A leucine on a loop of the target sits in the middle of our site, with acidic residues close by and binder side chains gathered around it. The target is a carboxymuconolactone decarboxylase-like domain-containing protein from Actinomycetota, and the binder is a helical miniprotein of 88 residues. Every structure and outcome here is a prediction, with no measurement behind it.

Here is the target: MKTAMSRFPVHDELTAPDGSVPVLRGALATAGQLPNFLGVLAGSPAALRGYARFRGELRHGSLTRPTLERISLAVAQHHRSQPGLALHARTARAVGIGIDEVALAREFDSGDPEQAALLHYLRPLVEGDGPPMHLHEEAREAGWSDEQLLEAIAFVALESFTAMVNVAGDVPVDGSMEETRQLRAA

And here is the starting binder: SPFDADELFAQARRLLRQLKEEGAPAAAEVAQKLEEVAARVRREGGDLPEAQPLLSVIQRKIDLIRAFLAAGGKQENIQDLLDFFWNR

Computed backbone of the complex, before any changes:
């Protein structure tokens, strides 16, 4: 009996192309487990290495981890990326974002006025529009610098790419029964 | 010399490529050799942090190949195993 399965192979460090192996082994060493998204993306060493460099640079930029997690939640919700939502619900909580704030971030909002101003600014962009000037002004008045706004735009693009891969590839949610069913079917 | 995870990764990767290229005739040999690599990982890696992830992923492949062999190991059924490893 056929069930819904990933449209691309979910690689590990034994099956992936040689060019992807260092990134996968590094991710495994850091996280202890390999997310399915990375296993799928590993089919393209160029895409995987580019993603890892881009994410690594933004992770060490001017935005804090809680701010980045809020953006991840919002973008994953917009694209209806279930693997992204499941992942970032966990990682947002791990950096101290409470349940109510997770729910708000998914709707491009926050109880924190600074975070809300940033997410309100980003929502039109994700929806395919340019942010209107008043939202740009409100983000600047809330304290977001040019550098921070540019990094937020860049991170939206990165998370949109992640969501598109997850959705286009029917990538399984990490730890789902789909992974277990695939092993048992053999 | 000390535990060399990189060499053992390379051995396991070569064995899996052999299975992909040769199909069912290679399955028993590949399983046996992967078991030998796993035994080396257990013996030489001990409690080292890099040993357990390698052992886990190798053992998973061994289990799947052995299940294929236990089901008859027929060439017409190899594609299901290859799909499990590399997906269609």
């Amino acid at each position: 009996m056929k069930t819904a399965m990933s449209r691309f192979p979910v690689h590990d460090e034994l099956t992936a192309p040689d060019g992807s192996v260092p990134v996968l082994r590094g991710a495994l060493a850091t996280a202890g487990q390999l997310p399915n998204f990375l296993g799928v993306l590993a089919g393209s060493p160029a895409a995987l290495r580019g993603y890892a460099r881009f994410r690594g640079e933004l992770r060490h930029g001017s935005l804090t981890r809680p701010t980045l997690e809020r953006i991840s939640l919002a973008v994953a919700q917009h694209h209806r990326s279930q693997p992204g939502l499941a992942l970032h619900a966990r990682t947002a909580r791990a950096v101290g974002i409470g349940i109510d704030e997770v729910a708000l971030a998914r709707e491009f909002d926050s109880g924190d006025p600074e975070q809300a101003a940033l997410l309100h600014y980003l929502r039109p962009l994700v929806e395919g529009d340019g942010p209107p000037m008043h939202l740009h002004e409100e983000a600047r008045e809330a304290g977001w610098s040019d550098e921070q706004l540019l990094e937020a735009i860049a991170f939206v693009a990165l998370e949109s790419f992640t969501a598109m891969v997850n959705v286009a590839g029917d990538v399984p949610v990490d730890g789902s029964m789909e992974e277990t069913r695939q092993l048992r079917a053999a | 010399s000390p535990f060399d995870a990189d060499e053992l990764f390379a051995q396991a990767r070569r064995l899996l490529r052999q299975l992909k290229e040769e199909g069912a005739p290679a399955a028993a040999e590949v399983a046996q050799k992967l078991e030998e690599v796993a035994a080396r990982v257990r013996r030489e890696g001990g409690d080292l942090p890099e040993a357990q992830p390698l052992l886990s992923v190798i053992q998973r492949k061994i289990d799947l190949i052995r299940a294929f062999l236990a089901a008859g190991g027929k060439q017409e059924n190899i594609q299901d195993l290859l799909d499990f490893f590399w997906n269609r």

That leucine is the target's Leu14, and the binder surrounds it with Phe9, Ala12, Arg13 and Leu16 from helix 1 and Val57 from helix 3. Nearby, binder Asp6 pairs with target Arg25, binder Arg13 and Arg17 with target Asp18, and binder Lys61 with target Asp12. We compare each candidate with the running best, initially this design.

With N87T, the predicted affinity of the binder for the target falls. Asn87, in the binder's terminal loop, only grazes target Phe8 and Pro9. The threonine variant cannot be placed reliably, and such faint contacts do not explain the loss.

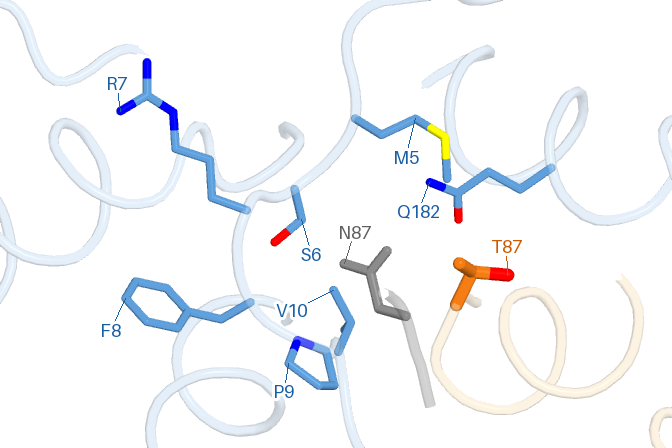
N87T laid onto the earlier pose, with the old side chain gray, the new one orange, and target residues, including Phe8 and Pro9, blue. Only one of the repeated predictions is pictured each time, with dashes for its possible hydrogen bonds; the discussion ignores those that don't recur across predictions.

Introduced into the binder, D6Q gives a computed affinity that is compromised. Asp6, on helix 1, forms a salt bridge with target Arg25. Glutamine can hydrogen bond but carries no charge, and no trustworthy pose emerges, which suggests that the charge pairing matters.

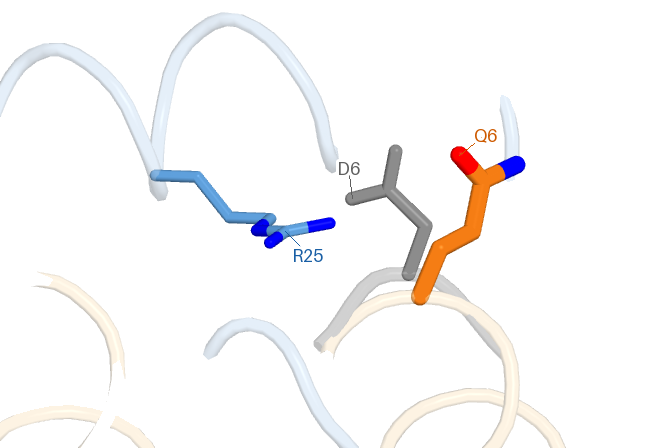
D6Q beside target Arg25.

Predicted binding strength for the R13V variant seems lower than for the running best. The binder's Arg13 hydrogen bonds to the target backbone at Glu13 and Ala16, lies against Leu14 and pairs with Asp18. A short, nonpolar valine can supply none of those polar interactions, and the variant's placement is uncertain.

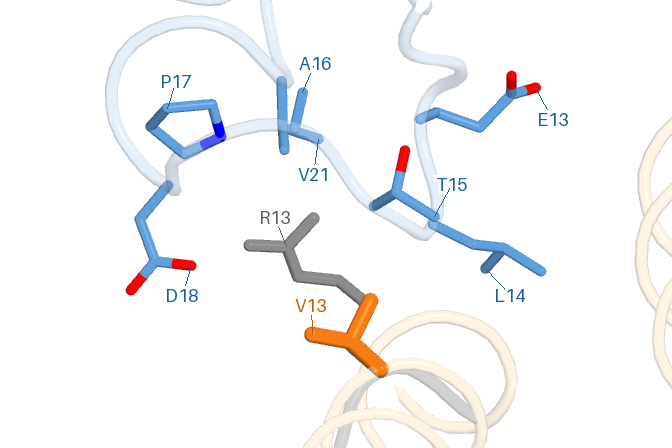
R13V laid onto the earlier pose, near target Glu13, Leu14, Ala16 and Asp18.

Our calculations indicate that F84Q is roughly neutral toward complex formation. Phe84, on binder helix 4, rests against target Gln182, Leu183 and Ala186, whereas glutamine finds no lasting partner. The pose shifts, and binder Leu64 leaves target Leu183, while binder Trp86 gains a backbone hydrogen bond with target Val10 and contact with His11. Gains may offset losses, and we keep the starting design.

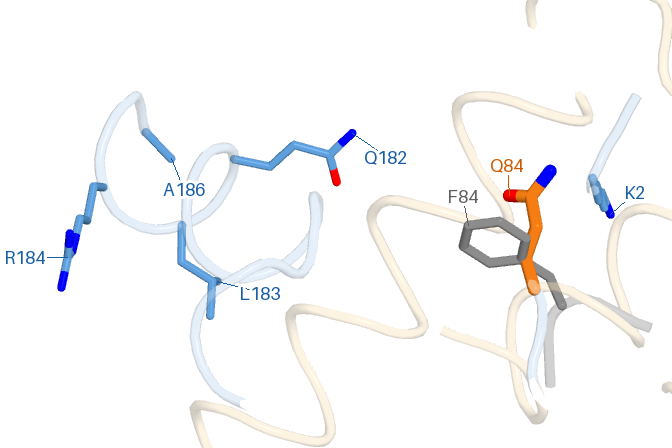
F84Q with target Gln182, Leu183 and Ala186.

With A5Q+R13G, the modelled affinity drops. On helix 1, Ala5 only brushes target Arg25, while glycine at position 13 removes the whole side chain that reached target Leu14 and Asp18. There is no dependable pose to inspect. The missing arginine is the likelier cause, though this candidate cannot separate the two mutations.

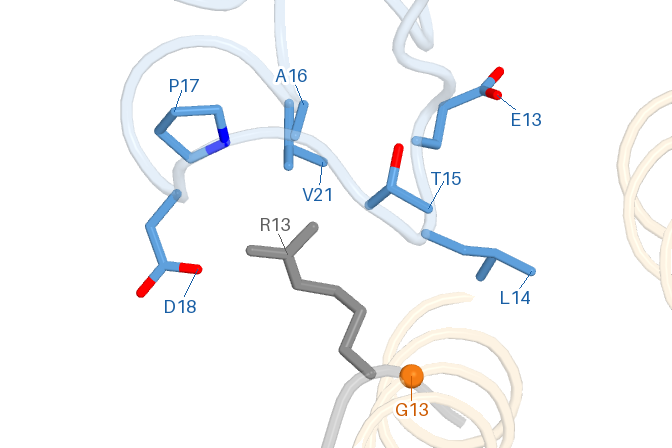
R13G with target Glu13, Leu14, Ala16 and Asp18.

Introduced together, L16W+W86S give a weaker predicted affinity. Binder Leu16 touches target Leu14, and Trp86, on binder helix 4, lies against target Thr15. One mutation adds bulk at the center of the site and the other removes a broad aromatic surface. Either could be why the complex is no longer well defined.

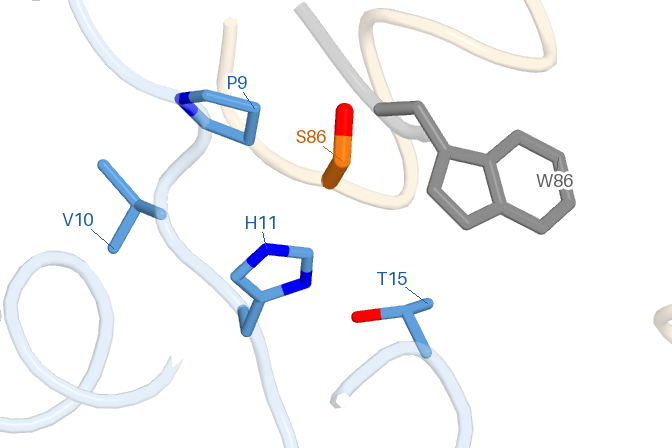
W86S with target Pro9, Val10, His11 and Thr15.

Computed binding strength for the L16F variant looks lower than for the running best. Here the binder's Leu16 changes alone, and the binder again finds no convincing position. Phenylalanine is hydrophobic too, so shape may be the issue: a rigid ring probably fits beside target Leu14 less well than leucine does.

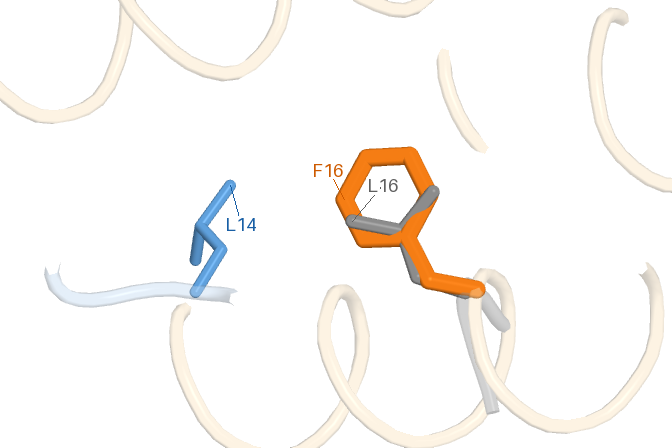
L16F beside target Leu14.

Our calculations indicate that F84M makes little difference to complex formation. The flexible methionine gives up the ring's contacts with target Gln182, Leu183 and Ala186 and just skims Arg181. The binder shifts, and its Leu64 loses target Leu183. As with glutamine, the ring appears dispensable, and the running best is unchanged.

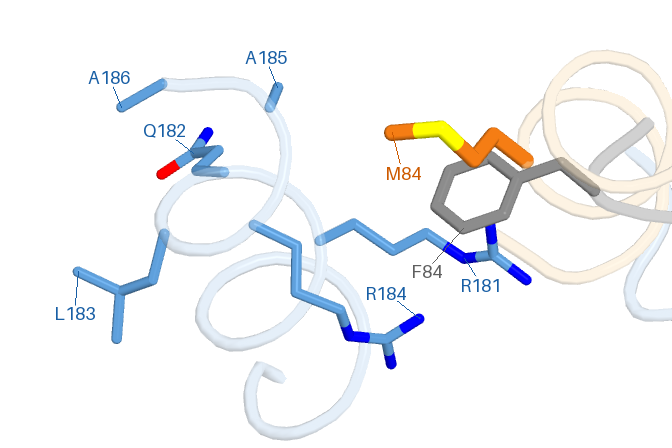
F84M with target residues Arg181 through Ala186.

With R17N+N87V, the expected affinity falls. Arg17, on helix 1, forms a salt bridge with target Asp18 that a neutral asparagine cannot make, and valine replaces the binder asparagine lying lightly against target Phe8 and Pro9. The new arrangement is unresolved. Since N87T alone was also unfavorable, we cannot simply blame the lost charge.

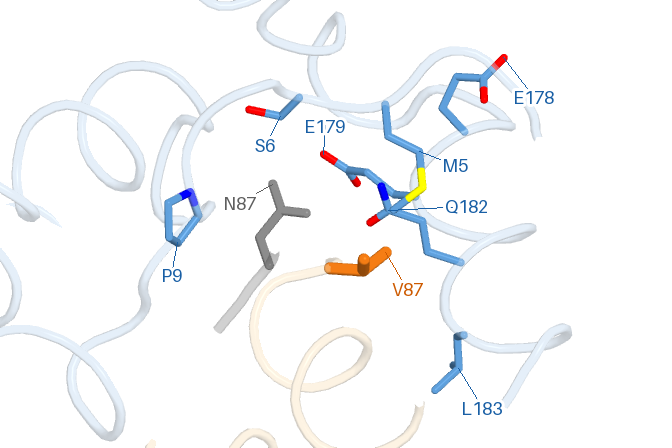
N87V laid onto the earlier pose, near target Pro9, Glu179 and Gln182.

Introduced into the binder, P53H+F85I give a predicted affinity that is improved. Pro53, on helix 3, sits against target Leu28. Histidine keeps that contact and adds a hydrogen bond to target Glu13, and binder Glu50 gains a salt bridge with target Arg25. On helix 4, position 85 only grazes target Thr15, before and after. The contacts point toward the histidine, but neither mutation is tested alone. Both are carried forward.

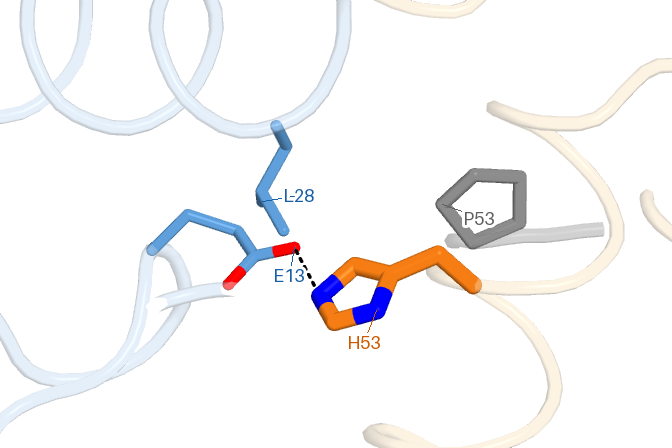
P53H with target Glu13 and Leu28.

Modelled binding strength for the F9I variant seems far higher than for the running best. Phe9, on helix 1, contacts target Glu13, Leu14 and Arg25. Isoleucine keeps Glu13 and Arg25 but lets go of Leu14, and binder His53 now reaches target Leu34. A smaller hydrophobic side chain plausibly lets the neighboring helices settle better against the target. This candidate becomes the running best.

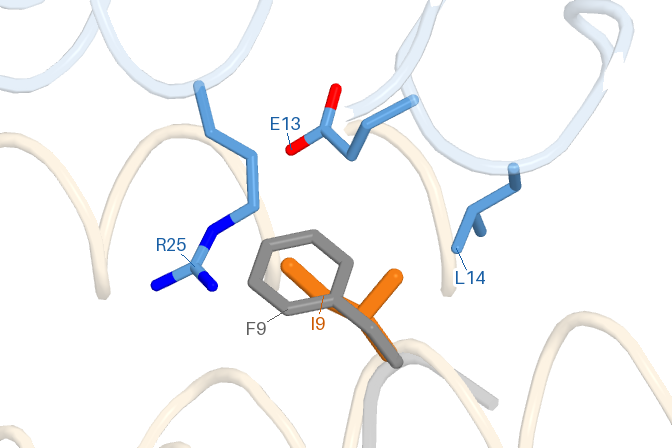
F9I with target Glu13, Leu14 and Arg25.

Our calculations indicate that I9K strongly disfavors complex formation. Lysine still touches target Glu13, but it puts a positive charge near target Arg25, where isoleucine offered a nonpolar surface. The pose moves, and binder His53 loses target Leu34. Repulsion between like charges is a reasonable explanation, and Ile9 stays.

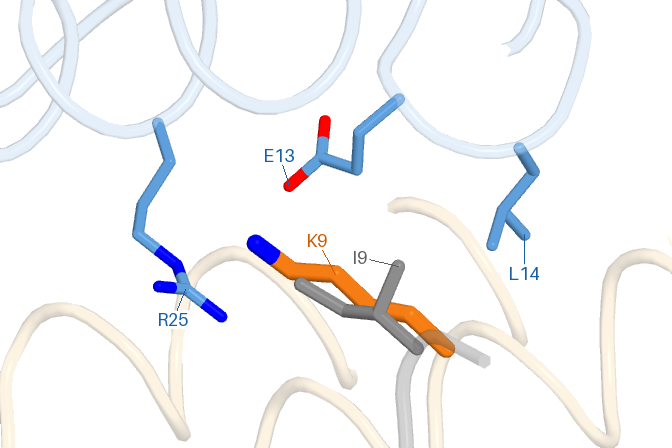
I9K with target Glu13, Leu14 and Arg25.

With A5Q+R13M, the predicted affinity falls sharply. Binder Gln5 makes fuller contact with target Arg25 than alanine did, and methionine preserves the packing against target Leu14. Gone, however, are the arginine's backbone hydrogen bonds and its salt bridge to target Asp18. Binder Glu50 also parts from target Arg25, and binder His53 from target Leu34. Packing alone seems insufficient at position 13, although Gln5 may share the responsibility.

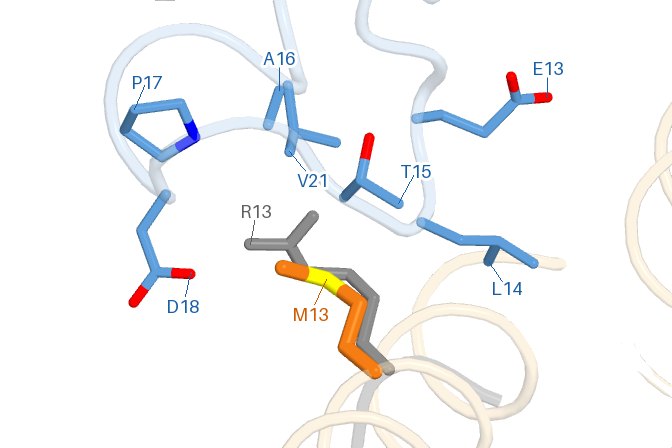
R13M with target Glu13, Leu14, Ala16 and Asp18.

Introduced into the binder, F84A gives a higher computed affinity. In the running best, Phe84 no longer has a stable contact with the target. Alanine scarcely reaches target Lys2, but binder Arg88 gains packing against target Leu183. Removing an idle ring may give the binder's tail room to settle; the larger glutamine and methionine were neutral here, though in an earlier design. We carry Ala84 forward.

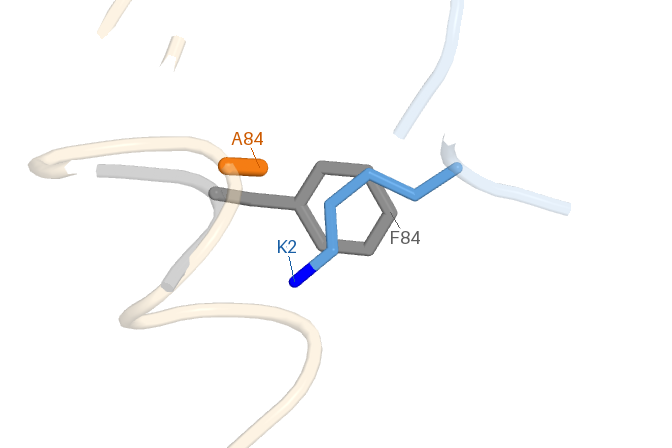
F84A with target Lys2.

Predicted binding strength for the R13Y variant seems far lower than for the running best. Like the arginine, tyrosine lies against target Leu14 and Val21 and hydrogen bonds to the backbone of Ala16. It trades the backbone bond at target Glu13 for one at Asp18, and the salt bridge disappears. As the pose shifts, binder Arg17 and Trp86 gain hydrogen bonds to the target backbone, but binder Arg60, Leu64 and Arg88 lose their packing with target Leu183, Ala186 and Val10, respectively. The new bonds apparently cannot make up for the lost charge and packing.

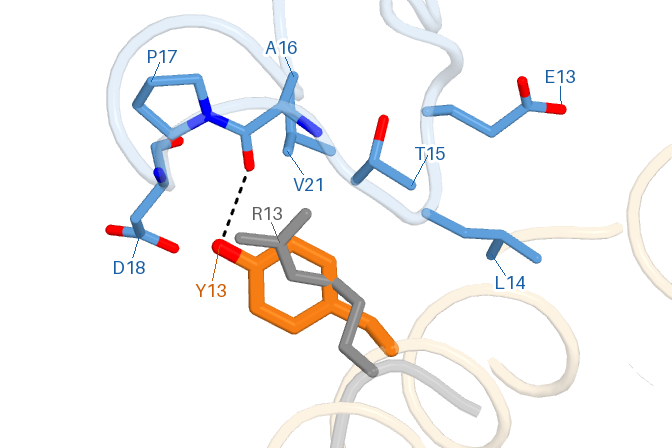
R13Y with target Leu14, Ala16, Asp18 and Val21.

Our calculations indicate that I85G+R88K disfavor complex formation. Arg88, at the binder's tip, contacts target Val10 and Leu183 and forms a salt bridge with Glu179. Lysine keeps Val10 and hydrogen bonds to target Asn36, but loses the other partners despite its positive charge. Glycine at position 85 skims target Thr15 as isoleucine did, yet it may loosen helix 4. Either mutation could account for the result, and neither is kept.

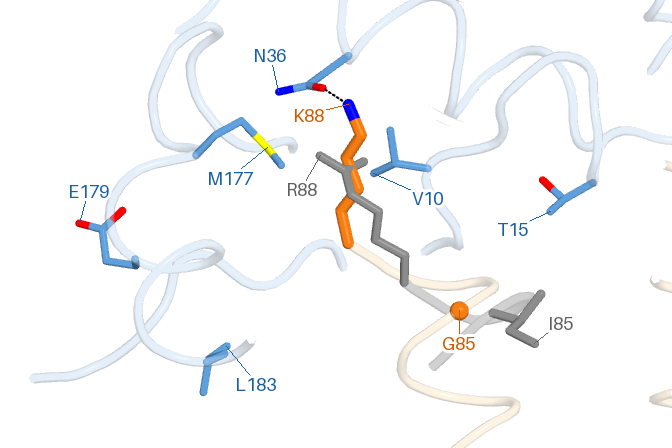
I85G+R88K with target Val10, Thr15, Asn36, Glu179 and Leu183.

The best design of the series therefore carries F9I+P53H+F84A+F85I. It is predicted to bind far better than the start, with a confidently modelled interface.

Here is its sequence: SPFDADELIAQARRLLRQLKEEGAPAAAEVAQKLEEVAARVRREGGDLPEAQHLLSVIQRKIDLIRAFLAAGGKQENIQDLLDAIWNR

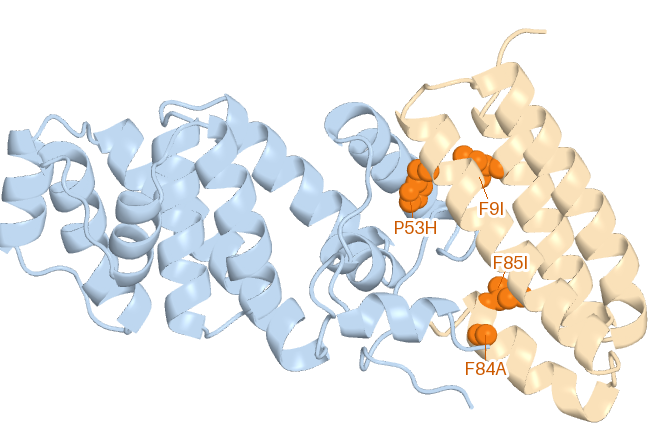
The whole final complex, with the target pale blue, the binder pale orange, and side chains that differ from the start as orange spheres.

So what does this target want from a binder? The predictions favor a compact, nonpolar surround for target Leu14, supplied by binder Ala12, Leu16, Val57 and Ile58, with complementary charges around it. On the binder, position 13 does best as arginine, which combines packing, backbone hydrogen bonds and a salt bridge to target Asp18. The acidic binder residues Asp6 and Glu50 face target Arg25, and binder Lys61 faces target Asp12. Binder position 9 favors isoleucine, and histidine at 53, tested only alongside Ile85, offers both packing and a hydrogen bond.

Toward the binder's tail, the predictions favor a small residue at 84, with Trp86 against target Thr15, Asn87 retained, and Arg88 reaching target Glu179. They argue against aromatic bulk at binder positions 9 and 16, against a positive charge at 9 beside target Arg25, and against giving up the charge of binder Asp6 or Arg13.